# Mutating a minibinder against an IPExxxVDY family protein

The target was an IPExxxVDY family protein from Flavobacteriaceae.

Target sequence: MAIHRLLDDFEETEFTLIALHSHLEDYRLAYWLNKALNIRLSKAETIEIAAQKVFENFEWLNEQEDVMWNLVANTTYIQKKRRKAVFSLFEAEEQPVKGYLIPEMKKVDYFLKIDTEEMYLNISDITSKIQQIPNIITTYKVAANQLKSKTNLIF

Starting binder: REFTKEQLEALEEFREAVKEYVKKVKNGPPEEIEEAREELEDKAMKFYVYVGPEKEEVMIEIVEEVLNQ

Predicted starting complex, target first:
């Protein structure tokens, strides 16, 4: 009996994670994903993490198959509401600061998270269908268990 | 039972896009008609995702209300 199997049982909350690179607006991407994958993503409550970073989220619970689908934005913009404490030396630009859901993968625009314990997923088929959507630059599976920030995807 | 604030905003954006499209079809040049059509298609996509595809009859009702004005 390998100790690795016991550790795997403790880590059975794994989910499938797919990265999407696209310039599409979030609701347009959700719309096209619904058509390409025959799923029913809809606007849901945003994902908030400890630094007051709020990320757009679309989700669908397939109750018949017991599968949860989430499309989550990897970027958000944080507005700082602080007075400038510096004299007029700075005509400082007021650009929003970018926040990331998964900072180690800053170039990814969106993540598609598929959470199921029982359903077999043909990842190659899923990414192939996604790639057929106009304006998808690229898409691929991510080894979520190797991400330092993976707890940000437990919501 | 009731629409959330974001759903109501998507619904109203769709309504306004329908109104603008109808206005441009009646009195606008071709390039403005095309712009209004693109905006209408965009807000329809947003409606489907924010409100839900099962609410297509609501979209139809909105279009009919605008056309009957």
């Amino acid at each position: 009996m390998a100790i690795h199997r016991l550790l795997d049982d403790f880590e059975e909350t794994e989910f499938t994670l797919i990265a999407l690179h696209s310039h599409l607006e979030d609701y347009r991407l959700a719309y096209w994903l619904n058509k390409a994958l025959n799923i029913r993503l809809s606007k849901a409550e945003t994902i908030e993490i400890a630094a007051q970073k709020v990320f757009e989220n679309f989700e669908w619970l397939n109750e018949q198959e017991d599968v949860m689908w989430n499309l989550v934005a990897n970027t958000t913009y944080i507005q700082k509401k602080r007075r400038k404490a510096v004299f007029s030396l700075f005509e400082a630009e007021e650009q929003p600061v970018k926040g990331y859901l998964i900072p180690e993968m800053k170039k990814v625009d969106y993540f598609l998270k598929i959470d199921t314990e029982e359903m077999y997923l043909n990842i190659s088929d899923i990414t192939s269908k996604i790639q057929q959507i106009p304006n998808i630059i690229t898409t691929y599976k991510v080894a979520a268990n190797q991400l330092k920030s993976k707890t940000n995807l437990i919501f | 039972r009731e629409f959330t604030k974001e759903q109501l905003e998507a619904l109203e954006e769709f309504r306004e896009a329908v109104k603008e499209y109808v206005k441009k079809v009646k009195n606008g040049p071709p390039e403005e008609i095309e712009e209004a059509r693109e905006e209408l298609e965009d807000k329809a996509m947003k409606f489907y995702v924010y409100v839900g595809p099962e609410k297509e009859e609501v979209m139809i009702e909105i279009v009919e209300e605008v056309l009957n004005q």

All structures and binding effects here were computed estimates, which would need experiments to confirm them.

## Binder Met45 and positions outside the interface

The first variant put histidine in place of Met45, which lay on binder helix 2 against target Arg28 and Tyr31. The short version: predicted binding was worse, and the starting design remained the template. Histidine touched target Tyr31 and Trp32 but lost Arg28, suggesting that flexible methionine fitted alongside the arginine better than a polar ring did.

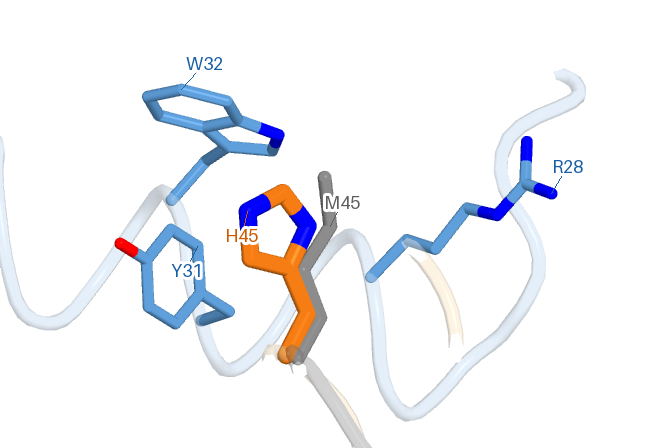
Histidine (orange) in place of binder Met45 (gray), with target Arg28, Tyr31 and Trp32 in blue. Throughout, dashed lines are the polar contacts of just the one model drawn; the text goes by what most predictions agree on, which may be fewer bonds.

Next came methionine in place of both Leu11, in binder helix 1, and Pro53, in a loop. Neither original residue had steady contact with the target. The pair was worth a look, because it improved predicted binding, and it became the template. Neither methionine made steady contact either, so the contacts did not explain the gain, and neither mutation could be credited alone.

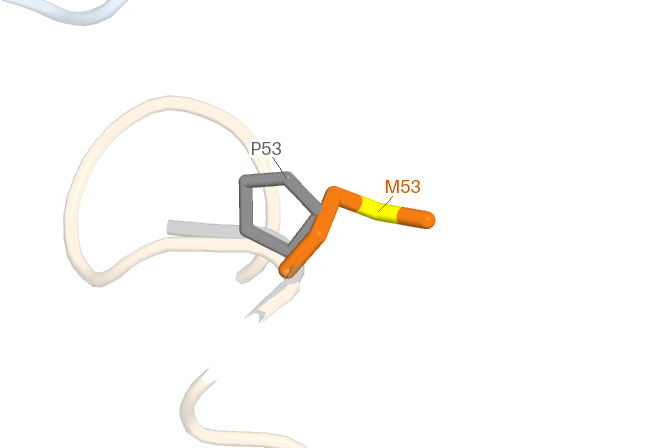
Methionine in place of binder Pro53, with no target residue near enough to draw.

Histidine in place of Met45 was tried again on the new template, where the methionine touched target Trp32 as well as Arg28 and Tyr31. Under this variant, the modelled interaction was strongly disfavoured. Histidine retained only Tyr31, and binder Glu6 came near the like-charged target Glu56. Reduced packing at position 45 seemed the likely cost.

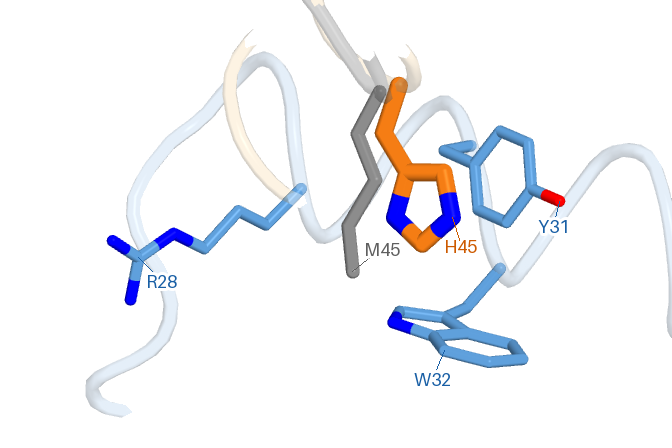
Histidine in place of binder Met45, with target Arg28, Tyr31 and Trp32.

## Around target Lys43 and Tyr27

One variant combined valine in place of Glu6, on helix 1, with histidine in place of Tyr50, on helix 2. Glu6 had formed a salt bridge with target Lys43, and Tyr50 had rested against the same lysine. As long as both mutations were included, the binder was predicted to track the template closely, and they were not kept. Both new residues packed against that lysine, so the salt bridge appeared dispensable, at least in this pairing.

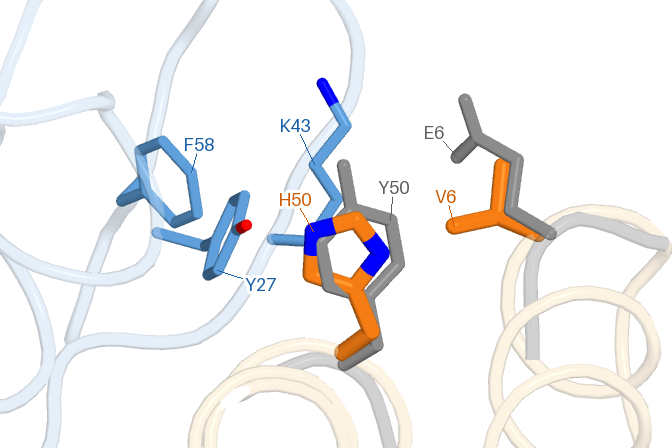
Valine and histidine in place of binder Glu6 and Tyr50, with target Tyr27, Lys43 and Phe58.

Looked next at serine in place of Ala44, a helix 2 residue without lasting target contact. Predicted call: about the same binding, so the template stood. Serine also stayed clear of the target, which probably left its hydroxyl little to contribute.

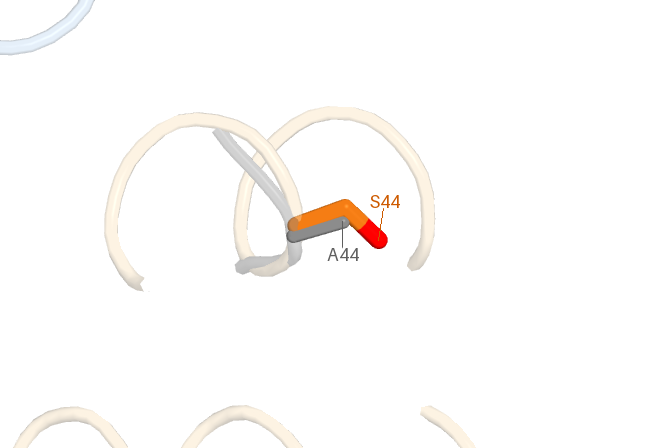
Serine in place of binder Ala44, with no target residue near enough to draw.

Histidine in place of Lys46 came together with arginine in place of Glu54. Lys46, on helix 2, had leaned on target Tyr27, while Glu54, in the loop, had no regular target partner. The short version for this pair: worse predicted binding. Histidine still touched Tyr27 and arginine found no steady partner, so the contacts did not reveal which mutation hurt.

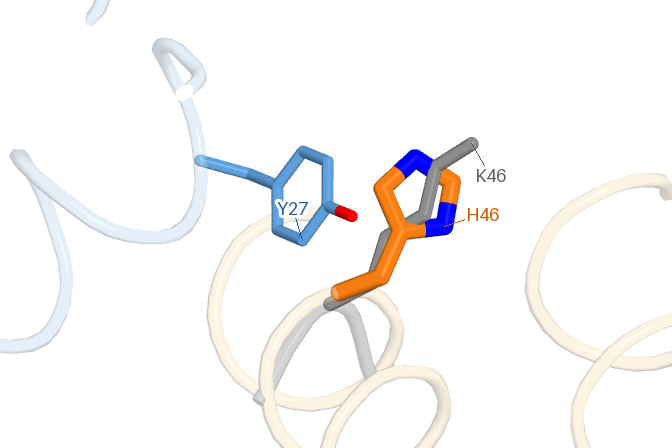
Histidine in place of binder Lys46, with target Tyr27.

The next variant had glutamate in place of Lys46, the neighbour of target Tyr27, and threonine in place of Val49. This helix 2 valine had nestled among target Ala30, Tyr31, Ser42 and Phe58, its backbone hydrogen-bonded to that of target Lys43. The pair merited a look, because it severely impaired predicted binding. No reliable bound arrangement emerged. A hydroxyl may have suited the largely nonpolar valine site poorly, though the charge reversal at position 46 could also have been responsible.

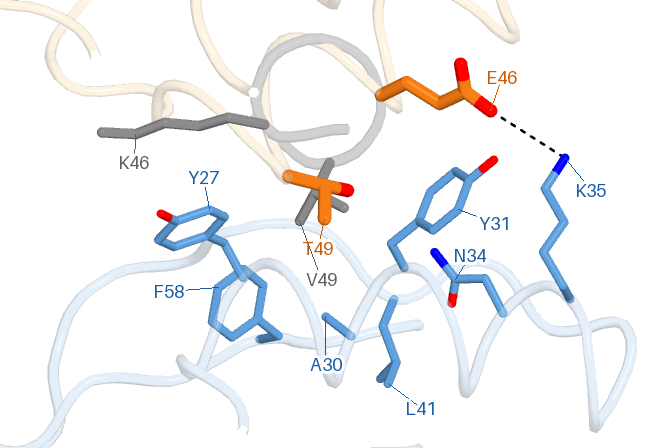
Glutamate and threonine in place of binder Lys46 and Val49, with target residues including Tyr27, Ala30, Tyr31 and Phe58.

## Binder helix 2, from Asp42 to Tyr50

Methionine in place of Asp42 was paired with tryptophan in place of Met45. Asp42 had packed against and hydrogen-bonded to target Tyr27 and formed a salt bridge with Arg28, close to the target's like-charged Glu25. Met45 had covered target Arg28, Tyr31 and Trp32. Under this variant, the computed interaction was heavily disfavoured.

Met42 touched target Tyr27, Arg28 and Tyr31, while Trp45 met both tyrosines and hydrogen-bonded to the Tyr27 backbone. The binder shifted, bringing its Glu39 into a salt bridge with target Arg28 and its own Lys43 near that positive charge. It also lost the Glu6 salt bridge and the packing of Tyr48 on target Tyr31 and Val49 on target Ala30. Added bulk and the missing aspartate plausibly disturbed the fit together.

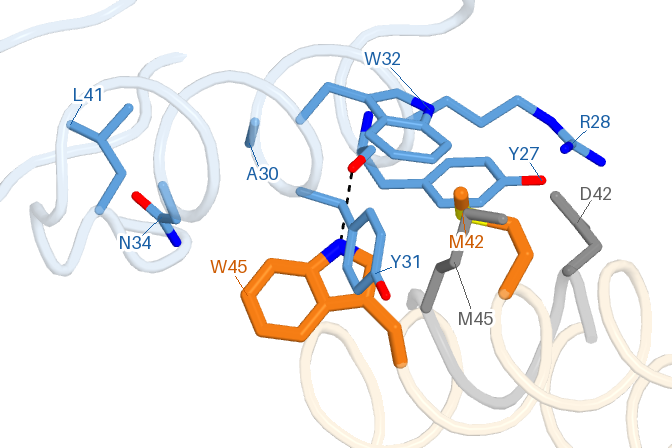
Methionine and tryptophan in place of binder Asp42 and Met45, with target residues including Tyr27, Arg28, Tyr31 and Trp32.

Alanine in place of Val49 shortened the side chain that met target Ala30, Tyr31, Ser42 and Phe58. As long as it was included, the binder was expected to underperform the template. Alanine kept the backbone hydrogen bond but packed only against target Tyr27, while binder Tyr50 picked up target Phe58. A methyl group was probably too small to fill the site.

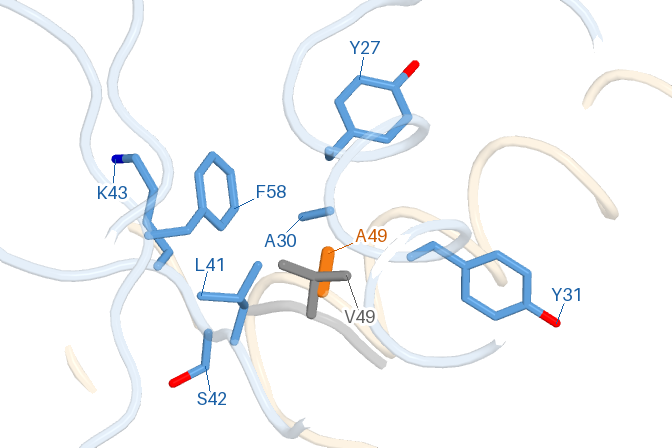
Alanine in place of binder Val49, with target residues including Tyr27, Ala30, Tyr31, Ser42 and Phe58.

Looked then at glutamate in place of Asp42, the partner of target Tyr27 and Arg28. Predicted call: greatly reduced binding. The hydrogen bond and salt bridge both survived, but packing moved from Tyr27 to Arg28. That modest change hardly explained so large a loss, although the extra methylene may have strained the polar geometry.

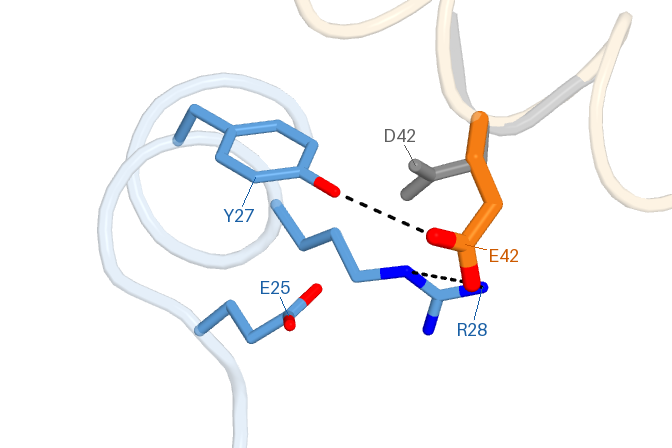
Glutamate in place of binder Asp42, with target Glu25, Tyr27 and Arg28.

Glutamate in place of Asp42 was also combined with tryptophan in place of Val49, altering the contacts with both the target's Tyr27–Arg28 pair and its patch around Ala30 and Phe58. The short version: far worse predicted binding. The binder could not be placed with confidence. Tryptophan may have overfilled the valine site, but glutamate alone had already been very costly, so its partner's share was unclear.

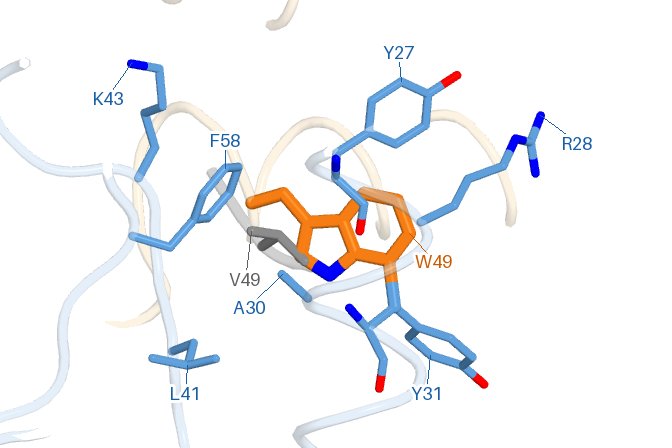
Tryptophan in place of binder Val49, with target residues including Ala30, Tyr31 and Phe58.

Asparagine in place of Lys46 and methionine in place of Tyr50 changed the residues lying against target Tyr27 and Lys43, respectively. This variant was worth noting, because it sharply weakened modelled binding. Its position on the target was too uncertain to assign contacts. Asparagine perhaps lacked the hydrocarbon length to cover the tyrosine, though losing the ring at position 50 might also have mattered.

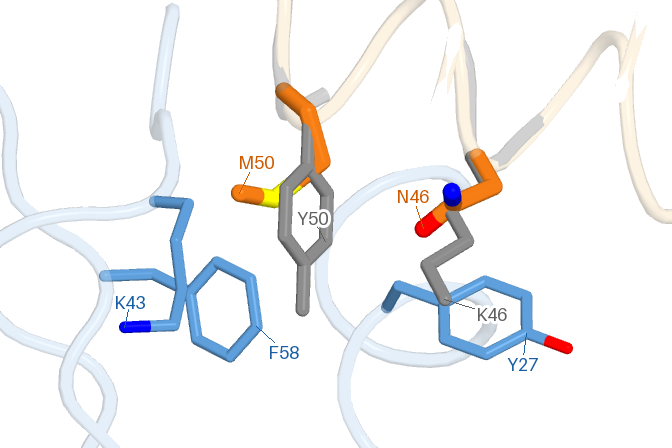
Asparagine and methionine in place of binder Lys46 and Tyr50, laid onto the template's pose, with target Tyr27, Lys43 and Phe58.

Leucine in place of Asp42 put a nonpolar side chain where the aspartate had bonded to target Tyr27 and Arg28. Under this variant, interaction with the target was predicted to be disfavoured. Leucine merely rested on Arg28, with neither polar bond. Together with the glutamate result, this suggested that the site rewarded both the charge and the short reach of aspartate.

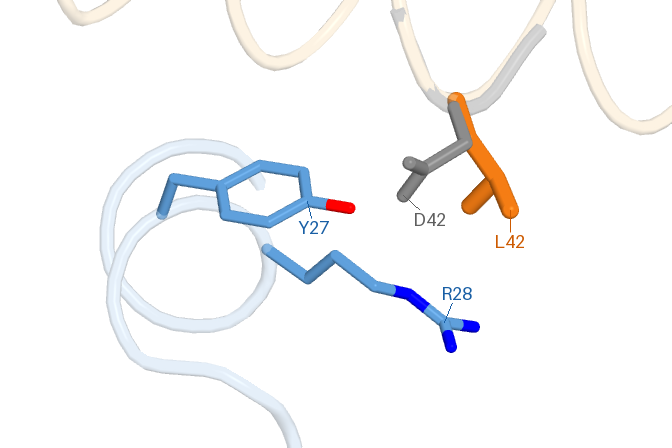
Leucine in place of binder Asp42, with target Tyr27 and Arg28.

## Around target Lys43 and Tyr31

Alanine in place of Glu6 was joined by leucine in place of Glu54. The first glutamate had paired with target Lys43, and the second had no stable target contact. As long as both mutations were present, the binder was expected to fall short of the template. Neither new residue engaged the target steadily. Unlike valine earlier, alanine offered no packing in exchange for the salt bridge, which may have mattered, as may the lost loop charge.

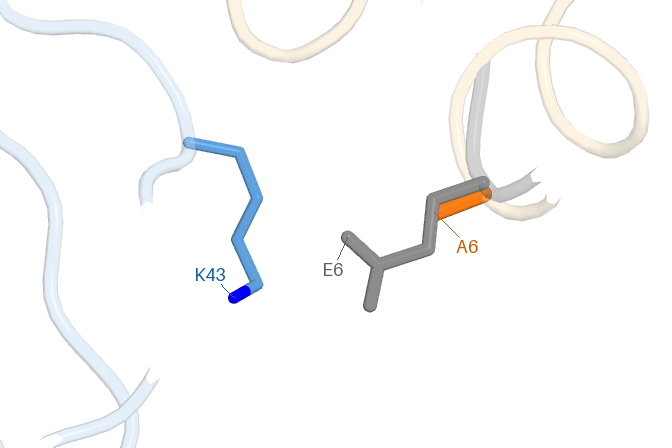
Alanine in place of binder Glu6, with target Lys43.

Looked at isoleucine in place of Met45 together with arginine in place of Tyr50. Met45 had contacted target Arg28, Tyr31 and Trp32, and Tyr50 had contacted target Lys43. Predicted call: much weaker binding. There was no dependable pose to inspect. Branched isoleucine might have fitted the helix poorly, or arginine might have repelled the target lysine.

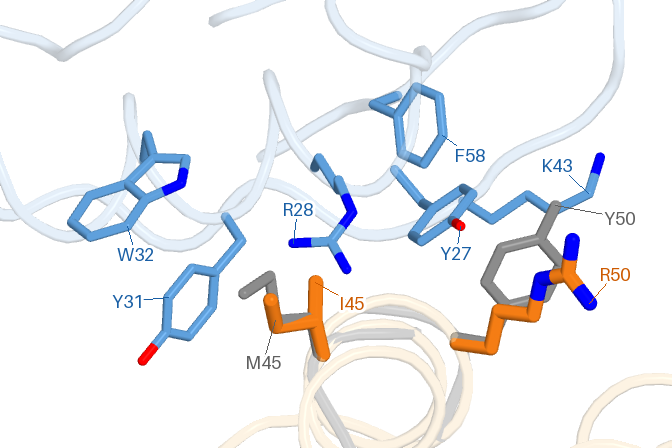
Isoleucine and arginine in place of binder Met45 and Tyr50, with target residues including Arg28, Tyr31, Trp32 and Lys43.

Serine in place of Tyr48 removed a helix 2 ring that had lain against target Tyr31. The short version: better predicted binding, and the variant became the template. Serine only grazed Tyr31, but binder Lys55, on helix 3, now packed there, and binder Glu54 formed a salt bridge with target Lys35. Binder Asp42 was no longer close to target Glu25, although binder Glu6 approached target Glu56. The smaller residue probably let the loop and helix 3 settle against the target.

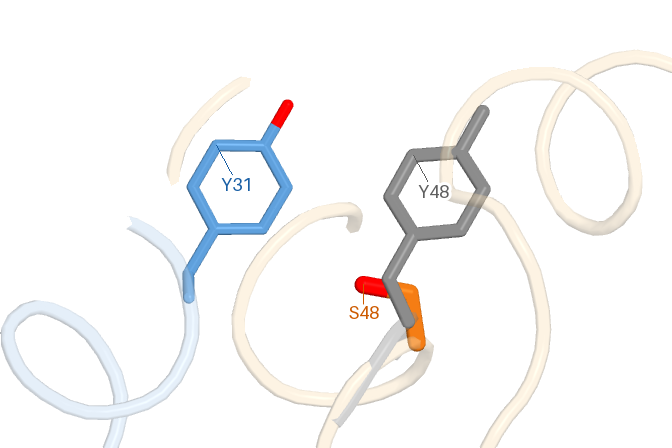
Serine in place of binder Tyr48, with target Tyr31.

## The whole interface

The best design carried methionine in place of Leu11 and Pro53, and serine in place of Tyr48. It was predicted to bind far better than the start, with a confidently modelled interface.

Final binder: REFTKEQLEAMEEFREAVKEYVKKVKNGPPEEIEEAREELEDKAMKFSVYVGMEKEEVMIEIVEEVLNQ

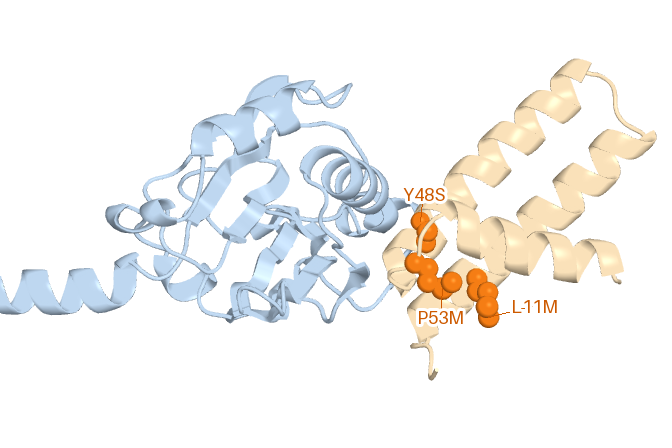
The final complex, with the target pale blue, the binder pale orange and the side chains that differ from the start as orange spheres.

The predictions favoured a binder anchored through helix 2. Position 42 did best as a short, acidic aspartate bonding to target Tyr27 and Arg28. Position 45 suited a flexible, nonpolar methionine spanning target Arg28, Tyr31 and Trp32. Position 49 suited a compact valine against target Tyr31 and Phe58, with a backbone hydrogen bond to target Lys43.

At the edges, they favoured a small serine at binder position 48, with Glu54 and Lys55 reaching target Lys35 and Tyr31. The methionines at positions 11 and 53 helped as a pair, for reasons unknown. Binder Lys46 on target Tyr27, and Glu6 and Tyr50 on target Lys43, were changed only in double mutants, so their individual needs were less certain.

The predictions argued against a longer or nonpolar residue at position 42, histidine at 45 and alanine at 49. On weaker evidence from paired mutations, they also discouraged bulky or branched residues at 45, polar or oversized ones at 49, and giving up Lys46 or Glu54.